The starting design was a 66-residue minibinder set against the tail terminator of Bifidobacterium pseudolongum, which it met with two helices and the loop between them. Every structure and effect on binding described here came from computed models of the complex and their assessment, not from measurement.

Target sequence: MVKRITGAWADPLAMTIHWLTTDATLHATVTATPPADMHTALPLIVCSLAPGGGYDEYTRSQQVDIDIYATGHAQAMRVMAGVEARLAVLQGTGDEYGYVDESELTGFAELPHTPPDIIRLAGTVTLAMRPQ

Starting design: SKLAEQEHRYLLYVLRRIRAAKAAGDEVARDPRDWLGELSYRLARRLARSSREVREALEKIERELA

Predicted structure:
């Protein structure tokens, strides 16, 4: 097969999962689908497409929700800091999943979770990407 | 400009992708539009008229595919 672009818009969910998964220092599982028994997978990062986004002449912007699940304050803060640092360097970076022209992360906020011994932090990253 | 700087970084990424494909032994498309897309190629051509960095990066891509 001759190598070339496909012309399809890059997948920001797949890009986010890949980008976080390839940083082994996070010591966290990254997935689009949370497991039924969350305790066996902590610390866990769940990514999902969020509403919103738009197009300009060269890029499509889409939002990816990021939920961090952890068993204690120290673990939650470590994973959050790692995710923030990893996403901070995504802008102007690219790989086989695509090229990210712009990357903007909201701050993480704690949200309620049941059972209460699991801490949930929620944030959103907006990625502007080109057809790949 | 900011747009030219963004395009320059993208062109360097594209050049890296082309070189990696060739180093892997893959056959590569020879038309720059098959690596940049039509709109990005037109943007790069326009910006190359006033940005040396964009012009030089685009020329490297063209030579790499020649």
């Amino acid at each position: 097969m001759v190598k070339r672009i496909t012309g399809a818009w890059a997948d920001p969910l797949a890009m986010t999962i890949h980008w976080l998964t390839t940083d082994a220092t996070l010591h966290a599982t990254v997935t689009a689908t949370p497991p039924a028994d969350m305790h066996t997978a902590l610390p866990l990062i769940v990514c999902s497409l969020a509403p919103g986004g738009g197009y300009d002449e060269y890029t499509r912007s889409q939002q990816v929700d990021i939920d961090i699940y952890a068993t204690g304050h120290a673990q939650a803060m470590r994973v959050m800091a790692g995710v923030e640092a990893r996403l901070a360097v995504l802008q102007g970076t690219g790989d086989e999943y695509g090229y990210v022209d712009e990357s903007e992360l909201t701050g993480f906020a704690e949200l309620p979770h049941t059972p209460p011994d699991i801490i949930r932090l929620a944030g959103t990253v907006t990625l502007a990407m080109r057809p790949q | 400009s900011k747009l030219a700087e963004q395009e320059h970084r993208y062109l360097l990424y594209v050049l890296r992708r082309i070189r990696a494909a060739k180093a892997a032994g893959d056959e590569v498309a020879r038309d720059p539009r098959d690596w940049l897309g039509e709109l990005s190629y037109r943007l790069a051509r326009r910006l190359a008229r006033s940005s040396r960095e964009v012009r030089e990066a685009l020329e490297k891509i063209e030579r790499e595919l020649a």

On the binder's first helix, Glu7 formed a salt bridge with target Arg130, Tyr10 lay against target Tyr99 and Arg130, and Tyr13 covered target Gly94, Asp95 and Tyr99. The loop ran along the target's N-terminal segment, from Val2 to Ile5. On the second helix, Ser40 hydrogen-bonded to target Arg130, while Leu43 and Arg46 met target Tyr58. All replacements were made in the binder, each mutant being built on the running best and compared with it.

The first mutant combined Y10W, R17Y and R33I, and ranked far worse. It could not be placed reliably on the target. Tyr10 had rested against target Tyr99 and Arg130, and Arg17 had hydrogen-bonded to the backbone of target Asp95, whereas Arg33 had no lasting contact. The two helix replacements were therefore the likelier causes.

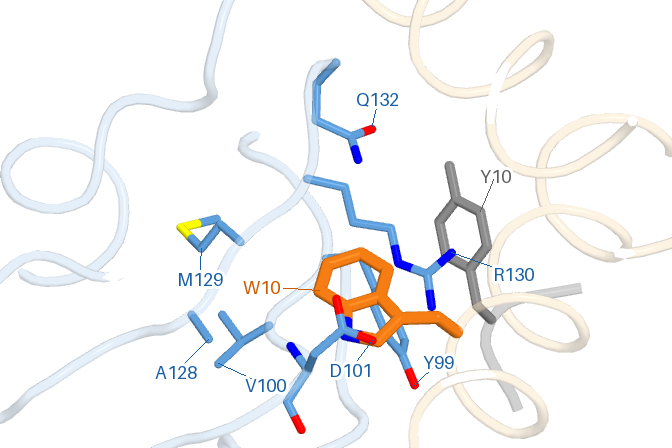
Y10W laid onto the earlier pose near target Tyr99 and Arg130, with the old side chain gray, the new one orange and target residues blue. The close-ups each come from a single predicted structure, whose polar contacts are dashed; the description keeps to bonds found in a majority of the models.

With R9Q, Y10K, L36D and L43I, predicted affinity fell sharply, and no dependable pose emerged. Arg9 had hydrogen-bonded to the backbone of target Gly92, and Leu43 had leaned on target Tyr58. Lysine at position 10 exchanged an aromatic ring for a positive charge near target Arg130, a plausible but unisolated source of trouble.

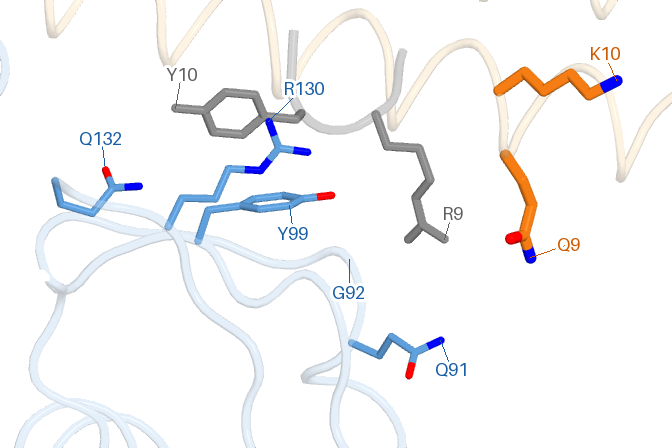
R9Q and Y10K superimposed on the earlier pose, near target Gly92, Tyr99 and Arg130.

Computed binding also went far down with E7R, Y10F, L39G and S40L, which left the binder's position uncertain. Three of the original residues had engaged target Arg130. Reversing the charge of Glu7 and removing the hydroxyl of Ser40 took away its polar partners, so this result said little about phenylalanine at position 10.

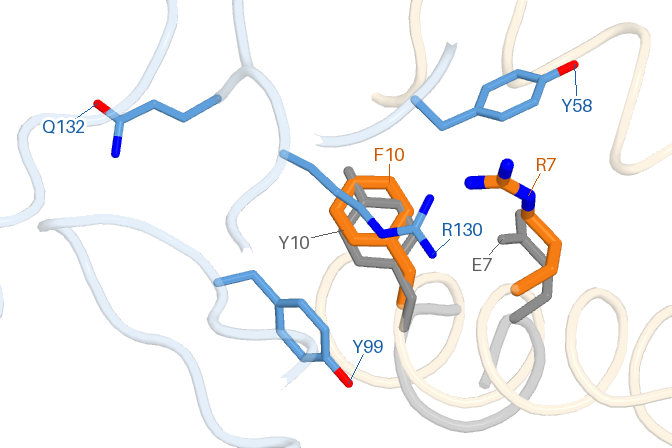
Y10F and E7R with target Tyr58, Tyr99 and Arg130.

The pair L3E and L39S ranked better and became the running best. Position 3 made no persistent contact before or after. Leu39, on the second helix, had only grazed target Glu57 and Tyr58, whereas Ser39 sat against Tyr58. The smaller side chain may have let the helix approach that ring, although its contribution could not be separated from that of L3E.

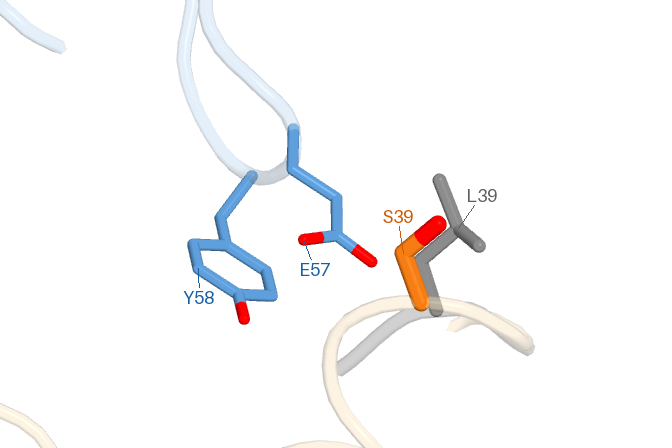
L39S beside target Glu57 and Tyr58.

Adding Y13W, D34E and G37P raised predicted affinity, and all three were carried forward. Trp13 gave up the tyrosine's contacts with target Asp95 but spread over Gly94, Gly98 and Tyr99, where glycines leave room for a broad ring. Glu34 kept the salt bridge to target Arg4 while losing a backbone hydrogen bond to Ile5. Pro37 nestled against target Ile5 and Pro131, adding nonpolar contact and perhaps stiffening the loop. Elsewhere, binder Lys2 gained a salt bridge to target Glu102, and the loop's contacts with target Val2 and Lys3 rearranged.

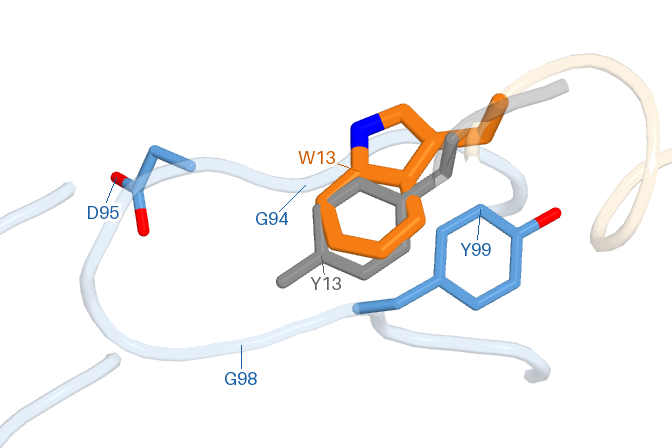
Y13W with target Gly94, Asp95, Gly98 and Tyr99.

The mutant carrying K2R, Y10I and E34R scored far below the running best and had no trustworthy pose. K2R preserved the charge facing target Glu102, but E34R put a positive residue where an acid had paired with target Arg4. Repulsion there, or loss of the ring at position 10, could have accounted for the result.

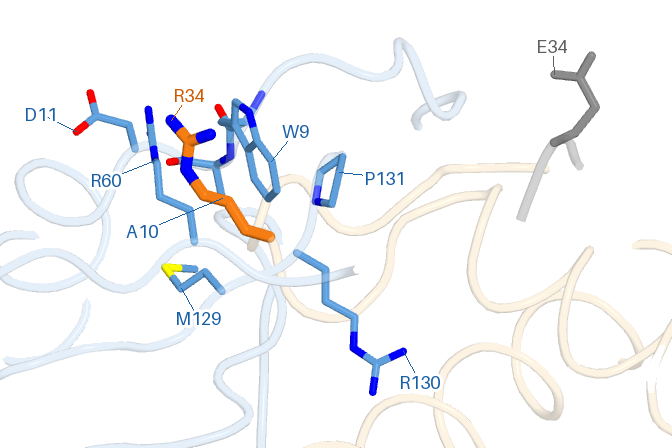
E34R overlaid on the earlier pose, with target Asp11, Arg60, Arg130 and Pro131.

K2Y, Y10W, A21Y and S39L together brought a large drop in computed binding. Trp10 still lay against target Tyr99 and Arg130, and Tyr21 reached target Lys3. However, Tyr2 could not keep the salt bridge to target Glu102, and Leu39 hardly met target Tyr58. The binder shifted, and its loop lost contacts with target Val2 and Ile5.

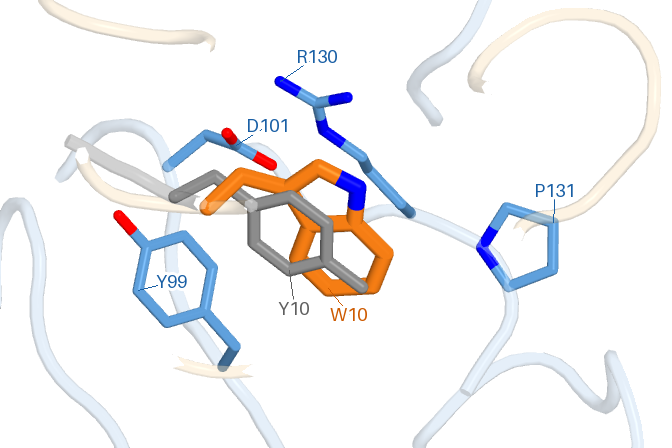
Y10W among target Tyr99, Asp101, Arg130 and Pro131.

After R17M, A21N, L36Q and P37A, the design ranked far worse, with no credible placement. The first three positions had made only glancing contacts, but Pro37 had fitted against target Ile5 and Pro131. Alanine offers less surface and less backbone restraint, which made P37A a reasonable suspect.

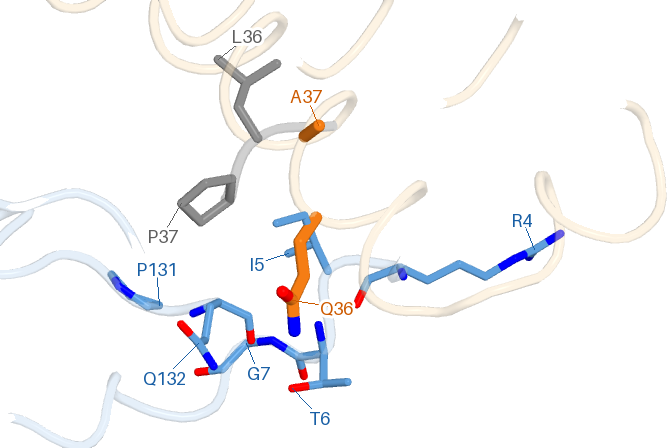
L36Q and P37A laid onto the earlier pose, near target Arg4, Ile5 and Pro131.

Predicted affinity fell steeply with S40G and L43I. Ile43 still touched target Tyr58 and also reached Glu57, but Gly40 lost the hydrogen bond to target Arg130. Binder Ser39 left Tyr58 as well, and the loop's contacts changed. Losing the serine hydroxyl probably mattered, though both new residues also tend to destabilize helices.

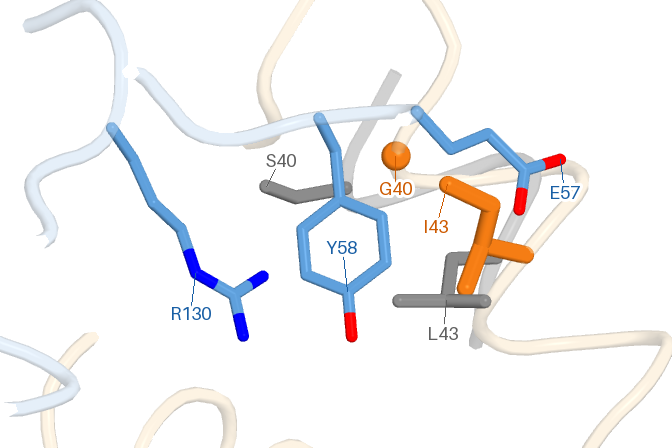
L43I and S40G with target Glu57, Tyr58 and Arg130.

The combination R9Y, W13I and P37I scored far lower, and the model found no convincing arrangement. Arg9 had lain against target Gly92. Isoleucine kept positions 13 and 37 nonpolar, but presumably could reproduce neither the flat face of tryptophan over the target's glycines nor the compact proline ring beside target Ile5.

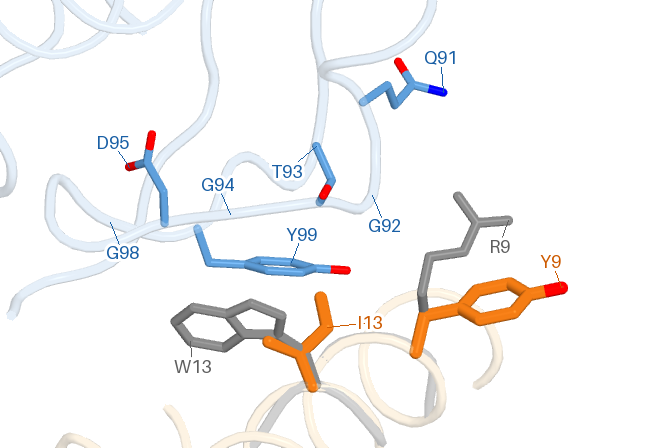
R9Y and W13I superimposed on the earlier pose, near target Gly92, Gly94, Gly98 and Tyr99.

W13N, L36F and S40E likewise sent computed binding far down, leaving the pose unresolved. Asparagine removed the large ring from position 13, and phenylalanine added bulk where Leu36 had just brushed target Ile5. Glutamate might in principle have paired with target Arg130 in place of Ser40, but any such benefit did not rescue the mutant.

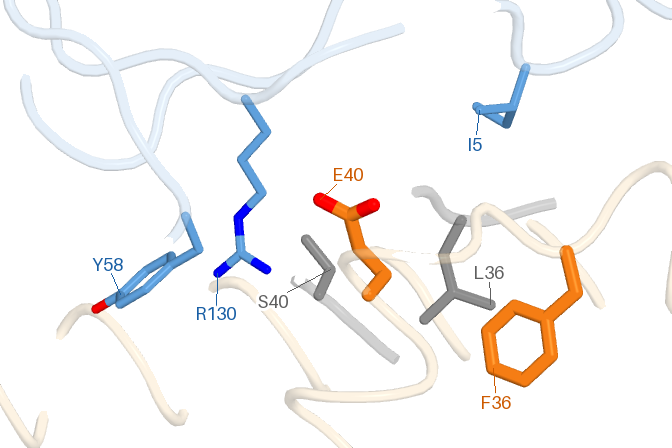
S40E and L36F overlaid on the earlier pose, with target Ile5, Tyr58 and Arg130.

A mutant with P37V and S40Y ranked far worse. Tyr40 hydrogen-bonded to the backbone of target Tyr58 and lay against Tyr58, Arg130 and Pro131, yet Val37 only skimmed the proline's former partners. The binder moved, and its Lys2 lost the salt bridge to target Glu102. The bulky tyrosine may have gained local contact at the expense of the wider fit.

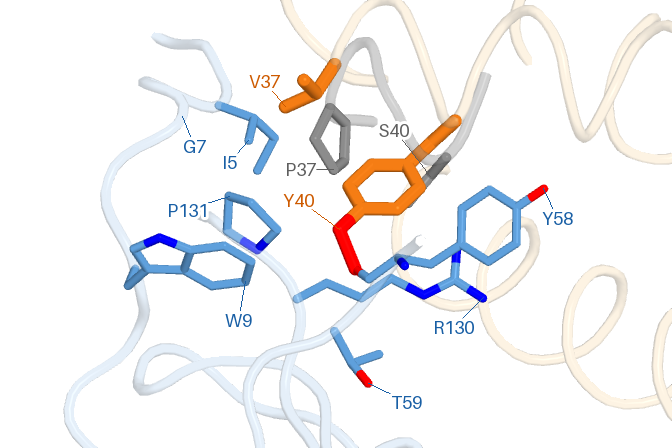
S40Y and P37V with target Ile5, Tyr58, Arg130 and Pro131.

With R9G, D26L, A29P and L36I, computed binding went up, and this mutant became the running best. Pro29 settled against target Arg4, where alanine had no longer held a contact, and may have steadied the loop. Gly9 gave up target Gly92, Leu26 and Ile36 touched the target only lightly, and Glu34 lost its salt bridge to Arg4. These contacts did not fully explain the gain. In this model, binder Gln6 hydrogen-bonded to target Tyr58 and Glu102, and Arg17 to the backbone of target Lys3.

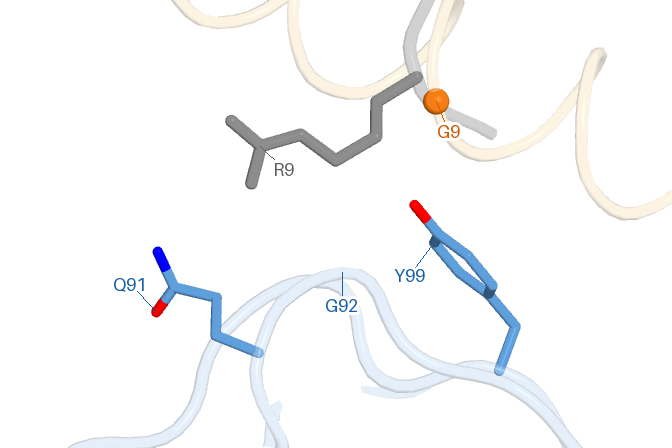
R9G near target Gln91, Gly92 and Tyr99.

K2M, Q6L and R17N lowered predicted affinity greatly. Met2 lost the salt bridge to target Glu102, Leu6 could not make the glutamine's hydrogen bonds, and the shorter Asn17 no longer reached target Lys3. Nonpolar side chains seemed poorly suited to the acidic patch around Glu102.

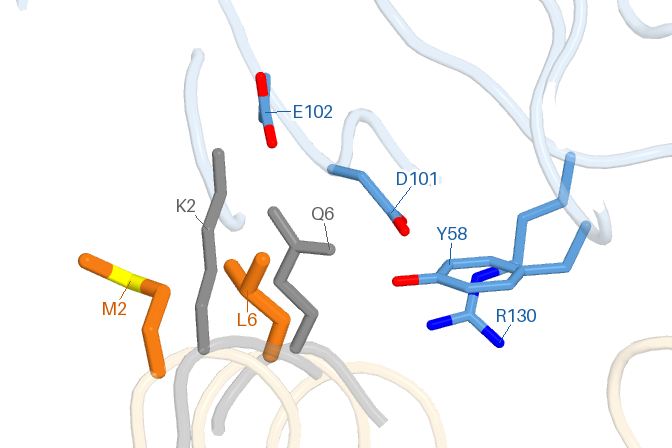
Q6L and K2M with target Tyr58, Asp101, Glu102 and Arg130.

The set Q6G, Y10N, L26I and R46L scored far below the running best and yielded no reliable pose. Beside the mild change at position 26, it removed the hydrogen-bonding amide of Gln6, the ring of Tyr10 and the salt bridge that Arg46 by then made with target Glu57. Any of these could have contributed.

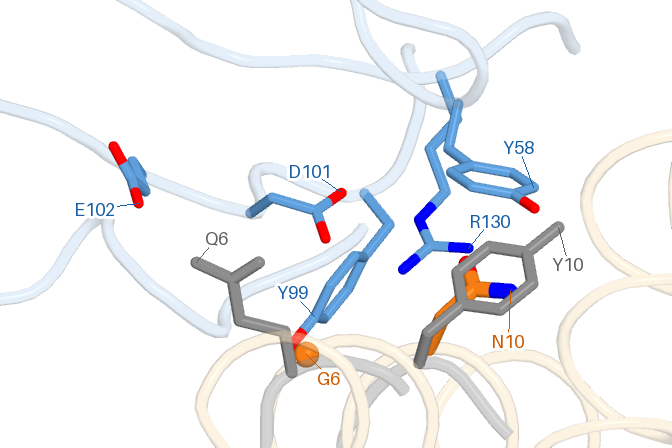
Q6G and Y10N with target Tyr58, Tyr99, Glu102 and Arg130.

For Q6K with R17S, computed binding went down by a wide margin. Lys6 formed a salt bridge with target Glu102 but lost the hydrogen bond to Tyr58. Ser17 scarcely reached target Met1 and lacked the arginine's bond to the Lys3 backbone. A new charge pair apparently did not make up for those losses.

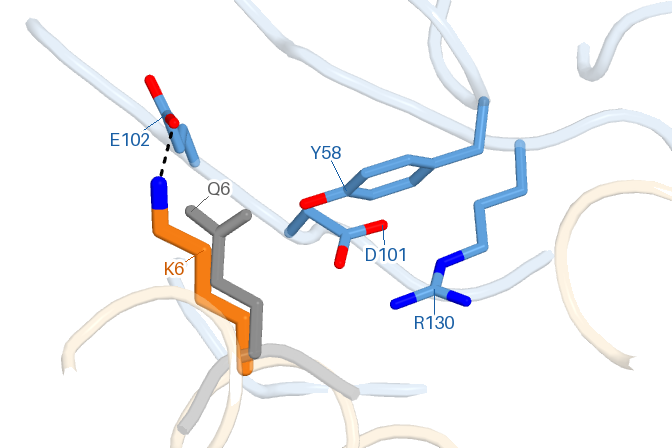
Q6K among target Tyr58, Asp101, Glu102 and Arg130.

The mutant bearing W13N, R17F and A21F ranked worse. Asn13 retained target Tyr99 but lost the tryptophan's cover of Gly94 and Gly98 and its hydrogen bond to the Gly94 backbone. Phe17 exchanged the bond to target Lys3 for contact with Asp95, and Phe21 found no stable partner. A new hydrogen bond from binder Arg16 to the Gly94 backbone may have softened the decline.

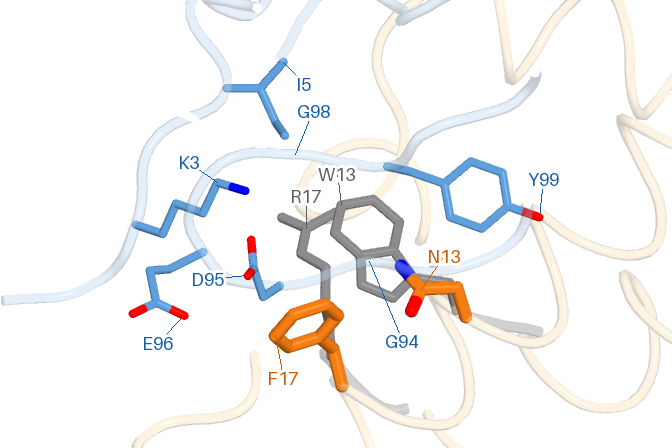
W13N and R17F with target Lys3, Gly94, Asp95, Gly98 and Tyr99.

Predicted affinity fell markedly with K2N and E34A. Position 34 was marginal to the interface before and after, whereas Asn2 lost the salt bridge to target Glu102. Binder Gln6 also let go of target Tyr58, and Pro37 of target Ile5, although Trp13 gained a hydrogen bond to the Asp95 backbone. The lost charge at position 2 was the more direct explanation.

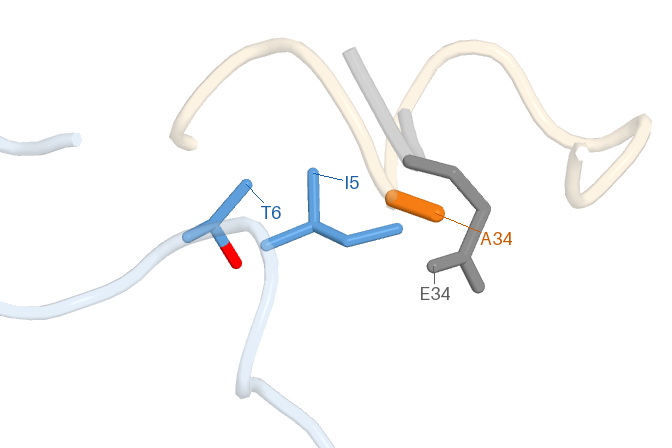
E34A beside target Ile5 and Thr6.

The best design overall carried L3E, R9G, Y13W, D26L, A29P, D34E, L36I, G37P and L39S. It ranked far better than the start, and its interface was predicted with confidence.

Final design: SKEAEQEHGYLLWVLRRIRAAKAAGLEVPRDPREWIPESSYRLARRLARSSREVREALEKIERELA

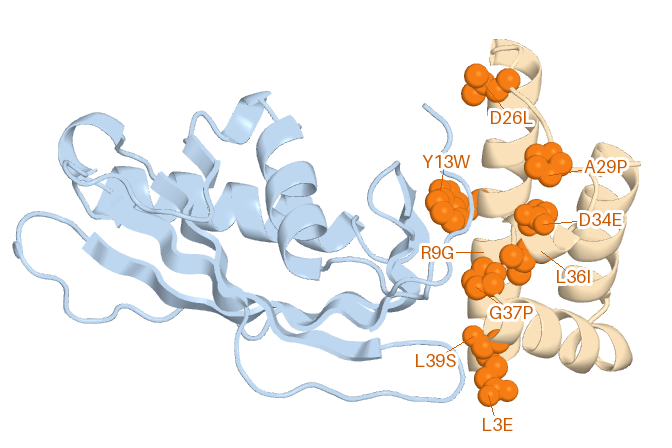
The whole final complex, with the target pale blue, the binder pale orange and side chains that differ from the start as orange spheres.

Because replacements always came in groups, the preferences at single positions remained inferences. On the first helix, the predictions favored Lys2 and Gln6 facing target Glu102, with the glutamine also bonding to Tyr58, and an acid at position 7 for target Arg130. They favored tyrosine at position 10 against target Tyr99 and Arg130, tryptophan at 13 over target Gly94, Gly98 and Tyr99, and a long hydrogen-bond donor, Arg17, reaching the target's Lys3 backbone. In the loop, Glu27 and Pro29 met target Arg4, Trp35 met Val2, and Pro37 fitted against Ile5 and Pro131. On the second helix, the favored arrangement had small serines at 39 and 40, against target Tyr58 and Arg130 respectively, with Leu43 on Tyr58 and Arg46 paired with Glu57.

The predictions argued against removing the charge at position 2, shrinking the aromatic residues at 10 and 13, replacing Gln6, Arg17, Pro37 or Ser40, and bringing positive charges toward the target's arginines. Binder Glu3 ended near the like charge of target Glu57, so it was better regarded as tolerated than required. Throughout, the models did not reward a new local contact that came at the cost of the established ones.